# Mutating a nanobody against a bacterial TIR domain protein

The target was the CD-NTase-associated protein 12/Pycsar effector protein TIR domain-containing protein from Candidatus Curtissbacteria.

Target sequence: MIYITSTIHHSWNRKFNAKLCEALEKRGIKVYLPQRDTIQDKKIIFKQNHRVISRVKAVLAIAINESPNWGVEIGFSYGIGKKVIALTQARHEIPLMAKSMFSEVLEVKDPNNIKEYIDRLVKIIPQDN

Starting nanobody, numbered sequentially along the chain: QVQLQESGGGLVQPGGSLRLSCAASGSTLSNYNLGWYRQVPGKERELVATITYDDDTFFADSARGRFTISRGNAKNTVYLQMNNLKPEDTAVYYCWSRDRANYDTDTWGQGTQVTVSS

In silico complex, binder last:
């Protein structure tokens, strides 16, 4: 299972996160998508997300329209020894602290064209097989 | 669209127990995040307990250790077992759900009154 960390406060990200999640799941990757799978209650969000990050194989960071909470989740994931993979449109624009925590970075010309890069993305995601 | 109907509320003495039920119609709850909220008149609804689509559970501090949340065998019902009830637990209890296939909207039941009084 992989955990997607991406902002949900930008309409593009919220729509993109759902489309990417669907594409990955069609490839047989078990995905945790916080906007879908976490109960959206202030008393629960941290506890649920924290529990899930602690048990996933890797974290997939959407390095587009980054938010403070995105940075916090990457920092926590890296600190507990989780592999963090980034998807970006502009590798050179990623904040240095977050970029230093990524084990893999997939740079794509058009993030919306998922079909173009989904095979490359699946290849870098840790699998048990 | 799922529809939710609560039952099992009533009057109970302090230290007593109640079991709330929430029955779904229009869909199965297998892909839903579910929960119970409560409301005292003049206050906002507050979390009591939730159960995720994969059966992880979360409780408000006031409910921890006293309340249990579970799904029915067919996953069309969610239960709240309330033990060691206190006067502070007096409220209208609402069943809440969110379909993971349509996670932009919440569905609420009509509510059931729980009154804890001597």
């Amino acid at each position: 299972m992989i955990y997607i960390t991406s902002t949900i406060h930008h309409s593009w990200n919220r729509k993109f996160n759902a489309k990417l999640c669907e594409a990955l799941e069609k490839r047989g990757i078990k995905v945790y998508l916080p906007q879908r799978d976490t109960i959206q209650d202030k008393k629960i969000i941290f506890k649920q997300n924290h529990r899930v990050i602690s048990r996933v194989k890797a974290v997939l960071a959407i390095a587009i329209n980054e938010s403070p909470n995105w940075g916090v989740e990457i920092g926590f994931s890296y600190g507990i020894g989780k592999k963090v993979i980034a998807l970006t449109q502009a590798r050179h624009e990623i904040p240095l602290m977050a970029k230093s925590m990524f084990s893999e970075v997939l740079e794509v010309k058009d993030p919306n064209n998922i079909k173009e890069y989904i095979d490359r993305l699946v290849k870098i995601i840790p699998q048990d097989n | 669209q799922v529809q939710l109907q609560e039952s099992g509320g009533g009057l109970v003495q302090p230290g007593g127990s109640l079991r709330l039920s929430c029955a779904a119609s229009g869909s199965t709850l297998s892909n839903y995040n579910l929960g119970w909220y409560r409301q005292v008149p003049g206050k906002e609804r507050e979390l009591v307990a939730t159960i995720t689509y994969d059966d992880d559970t979360f409780f408000a501090d006031s409910a921890r250790g006293r309340f249990t949340i579970s799904r029915g065998n067919a996953k069309n019902t969610v239960y709240l077992q309330m033990n060691n009830l206190k006067p502070e637990d007096t409220a209208v209890y609402y069943c809440w759900s969110r379909d993971r296939a349509n996670y932009d909207t919440d569905t609420w039941g009509q509510g059931t009154q729980v009154t804890v009084s001597s």

All structures and binding outcomes here are computed predictions, with no measured affinities behind them.

## 1. Glutamine at 103

Changing Y to Q at position 103, in the binder's CDR3, sharply decreased predicted affinity. The tyrosine had hydrogen-bonded to target Q35 and rested against Q35 and R36. Glutamine can form hydrogen bonds but lacks a broad ring, which may explain why no reliable binding mode emerged.

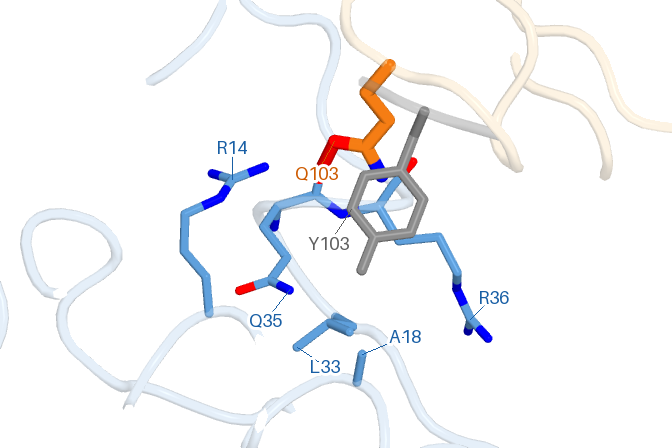
Y to Q at position 103 near target Q35 and R36, with the old side chain gray, the new one orange and target residues blue. In every panel, a dashed line is a polar contact in that particular model; a bond that most other predictions lack is treated as absent in the text.

## 2. Aspartate at 103

With Y to D at position 103, the modelled interaction got much weaker, and the binder's placement became uncertain. An acid might seem suited to target R36, but a short, charged side chain probably could not replace the ring's packing.

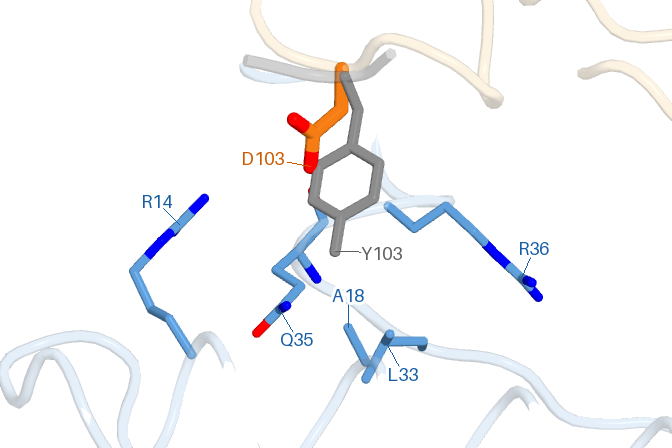
Y to D at position 103, with target R14, Q35 and R36.

## 3. Phenylalanine at 103

The mutation Y to F at position 103 was predicted to be deleterious, though less severely. The ring still lay against target Q35 and R36, but the hydrogen bond to Q35 disappeared with the hydroxyl. A new salt bridge between binder E46 and target K43 did not compensate. Both ring and hydroxyl therefore appeared to contribute.

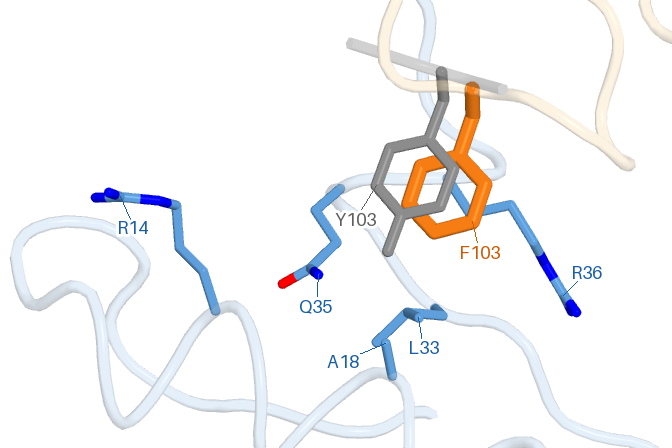
Y to F at position 103 beside target Q35 and R36.

## 4. Positions 53 and 58

A variant combining Y to W at position 53 and F to Y at position 58, both in CDR2, was predicted to bind more tightly and became the baseline. W53 kept the contact with target D37 and also reached the target's Y32. Y58 covered the same target residues as phenylalanine had: I44, K47, Q48 and R51. The larger indole offered a plausible source of the gain, but neither mutation was tested alone.

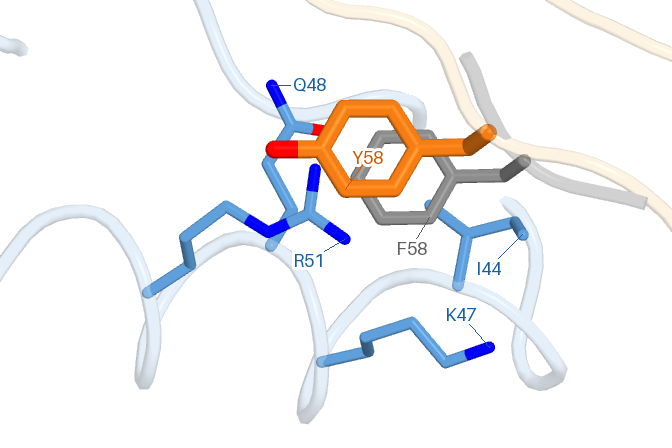
F to Y at position 58, with target I44, K47, Q48 and R51.

## 5. Aspartate at 103 on the new baseline

Repeating Y to D at position 103 gave a variant that scored far below the baseline. Again no dependable complex was modelled, suggesting that the revised CDR2 could not offset losing tyrosine's contacts with target Q35 and R36.

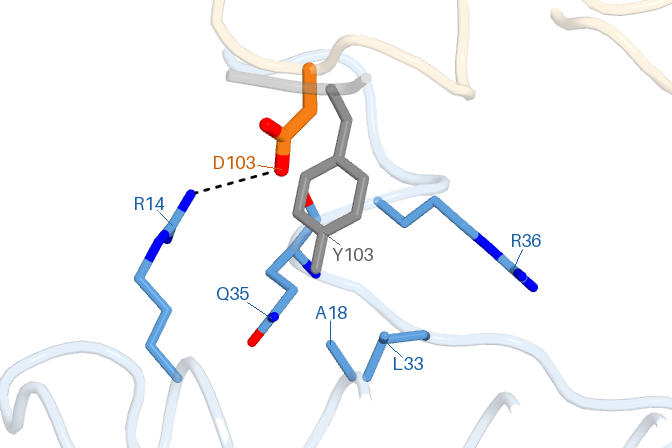
Y to D at position 103 among target R14, Q35 and R36.

## 6. Arginine at 104

Predicted affinity decreased steeply with D to R at position 104. This CDR3 aspartate had formed a salt bridge with target R14, whereas arginine made no lasting contact. The reversal removed an attraction and probably introduced repulsion.

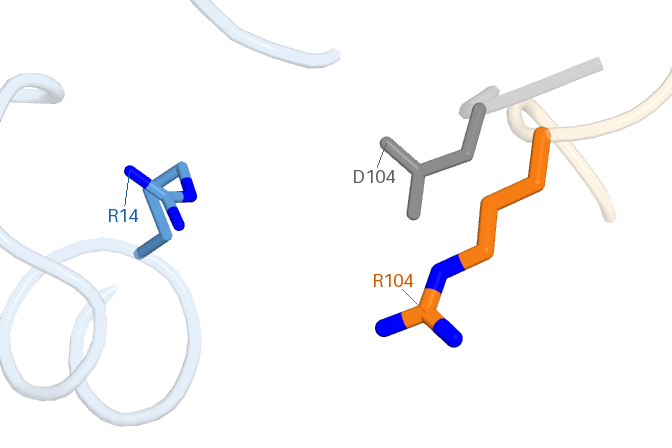
D to R at position 104, with target R14.

## 7. Positions 98, 103 and 104

Together, R to S at position 98, Y to F at position 103 and D to E at position 104 were predicted to be strongly deleterious. The original CDR3 residues had engaged target Q40, Q35 with R36, and R14, respectively; the variant had no trustworthy pose. Phenylalanine had already been costly alone, but the other two contributions could not be separated.

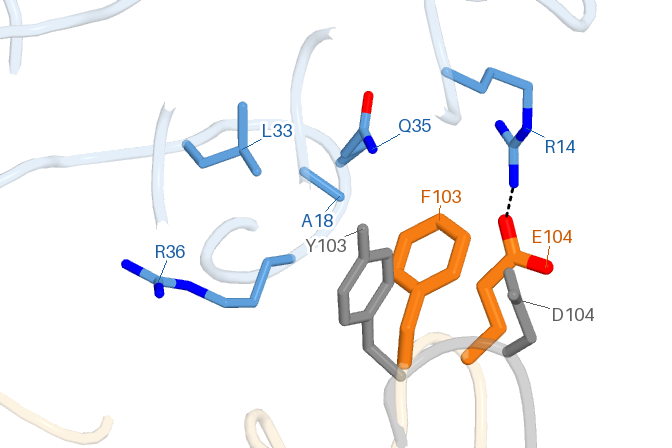
Y to F at position 103 and D to E at position 104, with target R14, Q35 and R36.

## 8. Proline at 103

The variant with Y to P at position 103 was predicted to bind far more weakly, and its orientation was unresolved. Proline offers neither an aromatic face for target R36 nor a hydroxyl for Q35, and its constrained backbone may also have distorted CDR3.

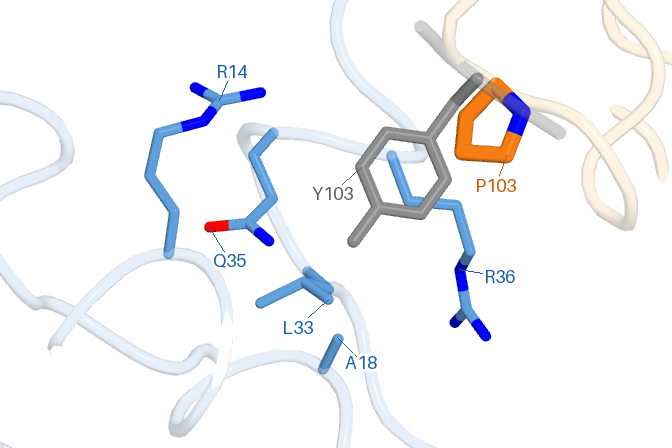
Y to P at position 103 near target Q35 and R36.

## 9. Serine at 100

Substituting R to S at position 100 made the modelled interaction much weaker. This CDR3 arginine had paired with target D37 and packed against target R36 despite their like charges. With serine, no convincing complex formed, implying that the salt bridge and packing had outweighed any repulsion.

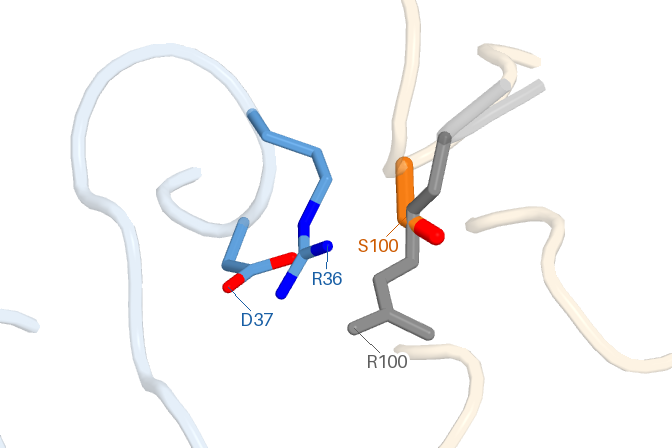
R to S at position 100, overlaid on the earlier design's pose, with target R36 and D37.

## 10. Positions 32, 55 and 105

Predicted affinity increased with Y to H at position 32 in CDR1, D to G at position 55 in CDR2 and T to I at position 105 in CDR3. All three entered the baseline. None of these binder positions touched the target consistently, before or after, so direct contacts did not explain the gain. Altered loop conformation was one possibility.

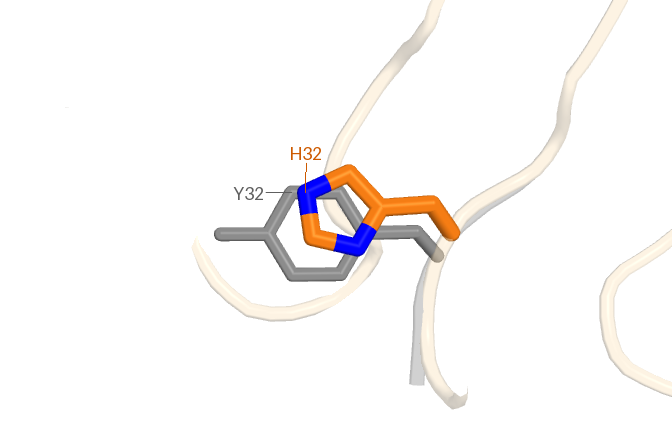
Y to H at binder position 32, with no target residue close enough to draw.

## 11. Positions 56 and 58

Pairing D to T at position 56 with Y to K at position 58 left the variant scoring far below the baseline. D56 had formed a salt bridge with target R55, while Y58 had lain across target I44, K47, Q48 and R51. No credible pose remained. Removing an acid and adding a base probably suited this positively charged helix poorly, and the ring was lost too.

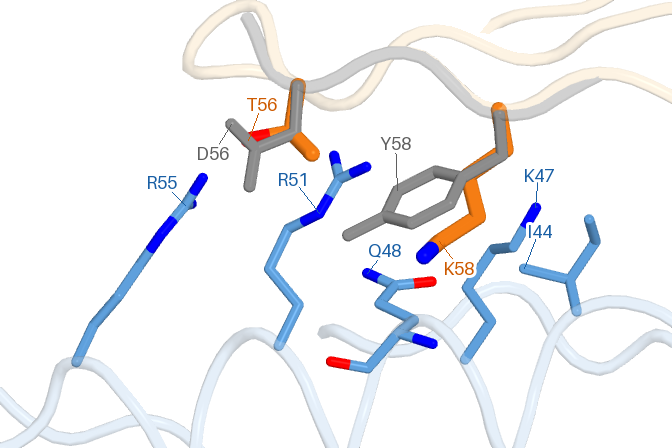
D to T at position 56 and Y to K at position 58, overlaid on the earlier design's pose, with target I44, K47, R51 and R55.

## 12. Positions 33 and 103

The combination of N to H at position 33 and Y to P at position 103 greatly decreased predicted affinity. In CDR1, N33 had hydrogen-bonded to the backbone of target D37 and touched I39. Histidine instead bonded to D37 and the R36 backbone, losing I39. Proline touched R36 but not Q35. Elsewhere, binder Y58 lost target I44 and K47, and binder R98 lost target Q40. Proline's earlier result suggested that it alone could account for the decline.

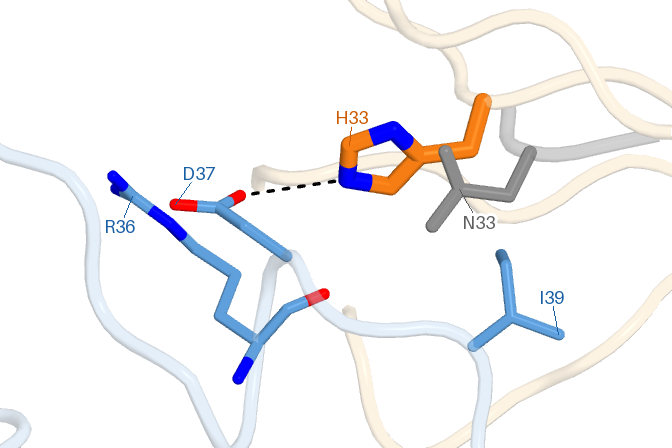
N to H at position 33, with target R36, D37 and I39.

## 13. Positions 56, 58 and 103

A variant carrying D to S at position 56, Y to F at position 58 and Y to R at position 103 was predicted to bind much more weakly. It could not be placed reliably. The mutations removed the acid facing target R55 and put a positive charge where tyrosine had met target R36. Phenylalanine at 58 had packed well in the starting design, making it the least likely cause.

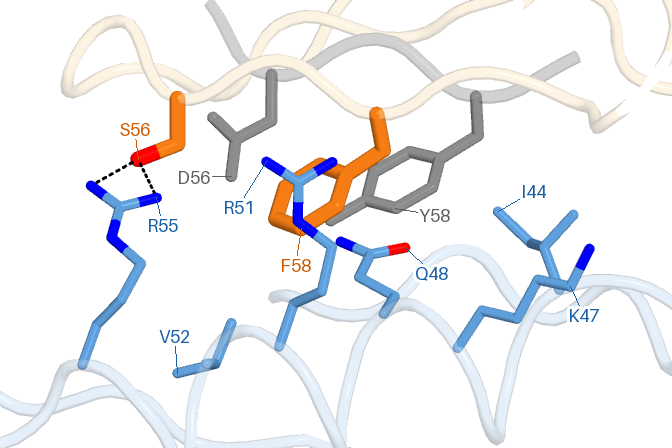
D to S at position 56 and Y to F at position 58, with target I44, K47, R51 and R55.

## 14. Serine at 101

The mutation A to S at position 101 was predicted to be essentially neutral and was not retained. Neither residue made persistent target contact, so the added hydroxyl apparently had little to do, despite lying between important CDR3 positions.

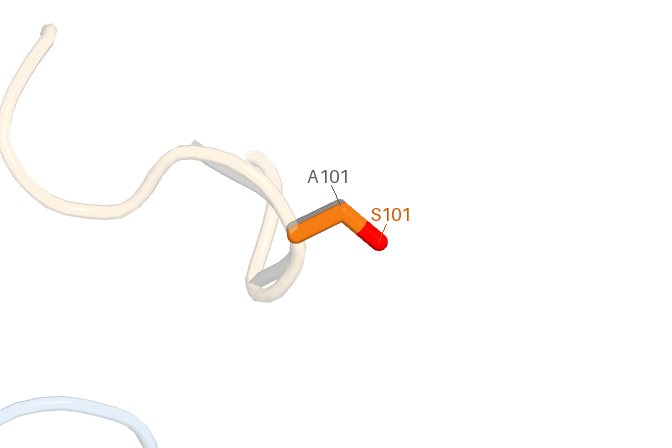
A to S at position 101, with no target residue near enough to show.

## 15. Positions 33, 53 and 98

The modelled interaction got far weaker with N to H at position 33, W to F at position 53 and R to Q at position 98. H33 touched target D37 and I39, but the backbone hydrogen bond moved from D37 to R36. F53 lost tryptophan's contacts with target Y32 and D37, and binder D56 lost its bridge to target R55. Q98 stayed against target Q40 and added a hydrogen bond to its backbone. The losses seemingly outweighed that bond, though no single mutation could be blamed.

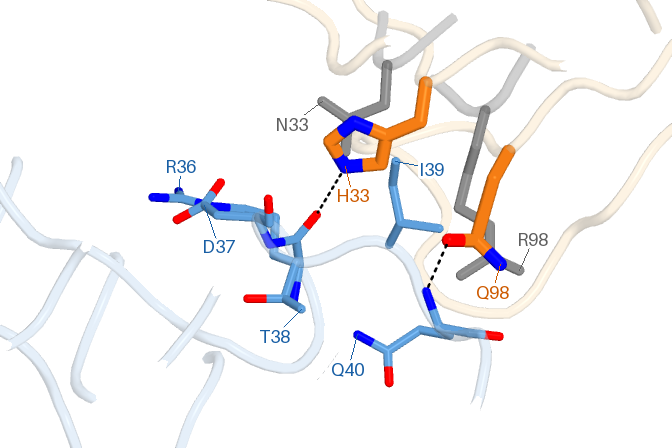
N to H at position 33 and R to Q at position 98, with target R36, D37, I39 and Q40.

## 16. Asparagine at 98

Changing R to N at position 98 was predicted to be beneficial, and the variant became the baseline. Arginine had leaned on target Q40, whereas asparagine only grazed target R36, so added contact at this position did not explain the gain. Removing a positive charge near R36 may have helped. The earlier serine and glutamine had also removed that charge, but alongside other mutations that could have masked a benefit.

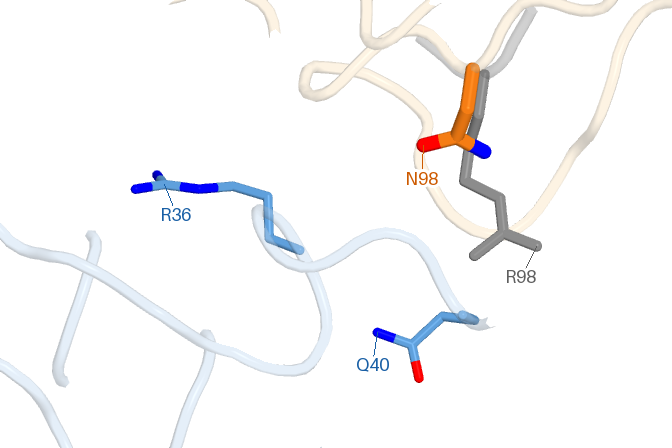
R to N at position 98, with target R36 and Q40.

## What the predictions favored

The best design overall carried H32, W53, G55, Y58, N98 and I105. It had a confidently modelled interface and was predicted to bind far more tightly than the starting nanobody.

Final sequence: QVQLQESGGGLVQPGGSLRLSCAASGSTLSNHNLGWYRQVPGKERELVATITWDGDTYFADSARGRFTISRGNAKNTVYLQMNNLKPEDTAVYYCWSNDRANYDIDTWGQGTQVTVSS

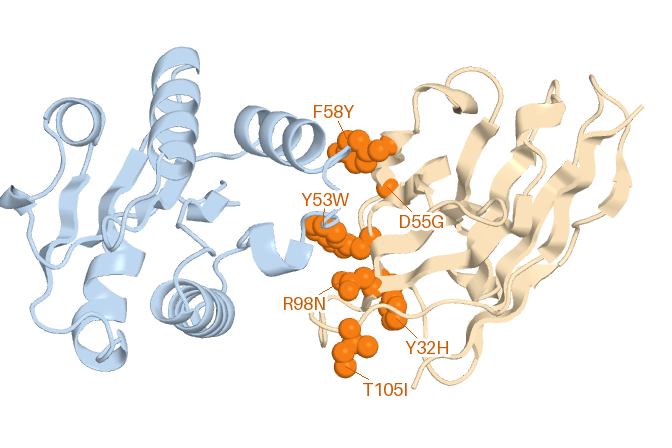
The final complex, with the target pale blue, the binder pale orange and side chains differing from the start as orange spheres.

The clearest preferences lay in CDR3: tyrosine at 103 to supply a ring and hydroxyl at target Q35 and R36, arginine at 100 to pair with target D37, and aspartate at 104 facing target R14. Asparagine was favored over arginine at 98.

In CDR2, where the evidence came from combined mutations, the predictions favored tryptophan at 53 against target Y32 and D37, an aromatic residue at 58 across target I44, K47, Q48 and R51, and aspartate at 56, which finally bridged both target R51 and R55. Binder N33 retained its bond to the target's D37 backbone. Binder L47, T50 and W96 packed around target I39 and I44, and binder Y37 hydrogen-bonded to target D41, although these four were never varied.

The predictions argued against replacing Y103, trading R100 for a small neutral residue, stripping acids that faced target arginines, or adding positive charge beside the target's basic patches.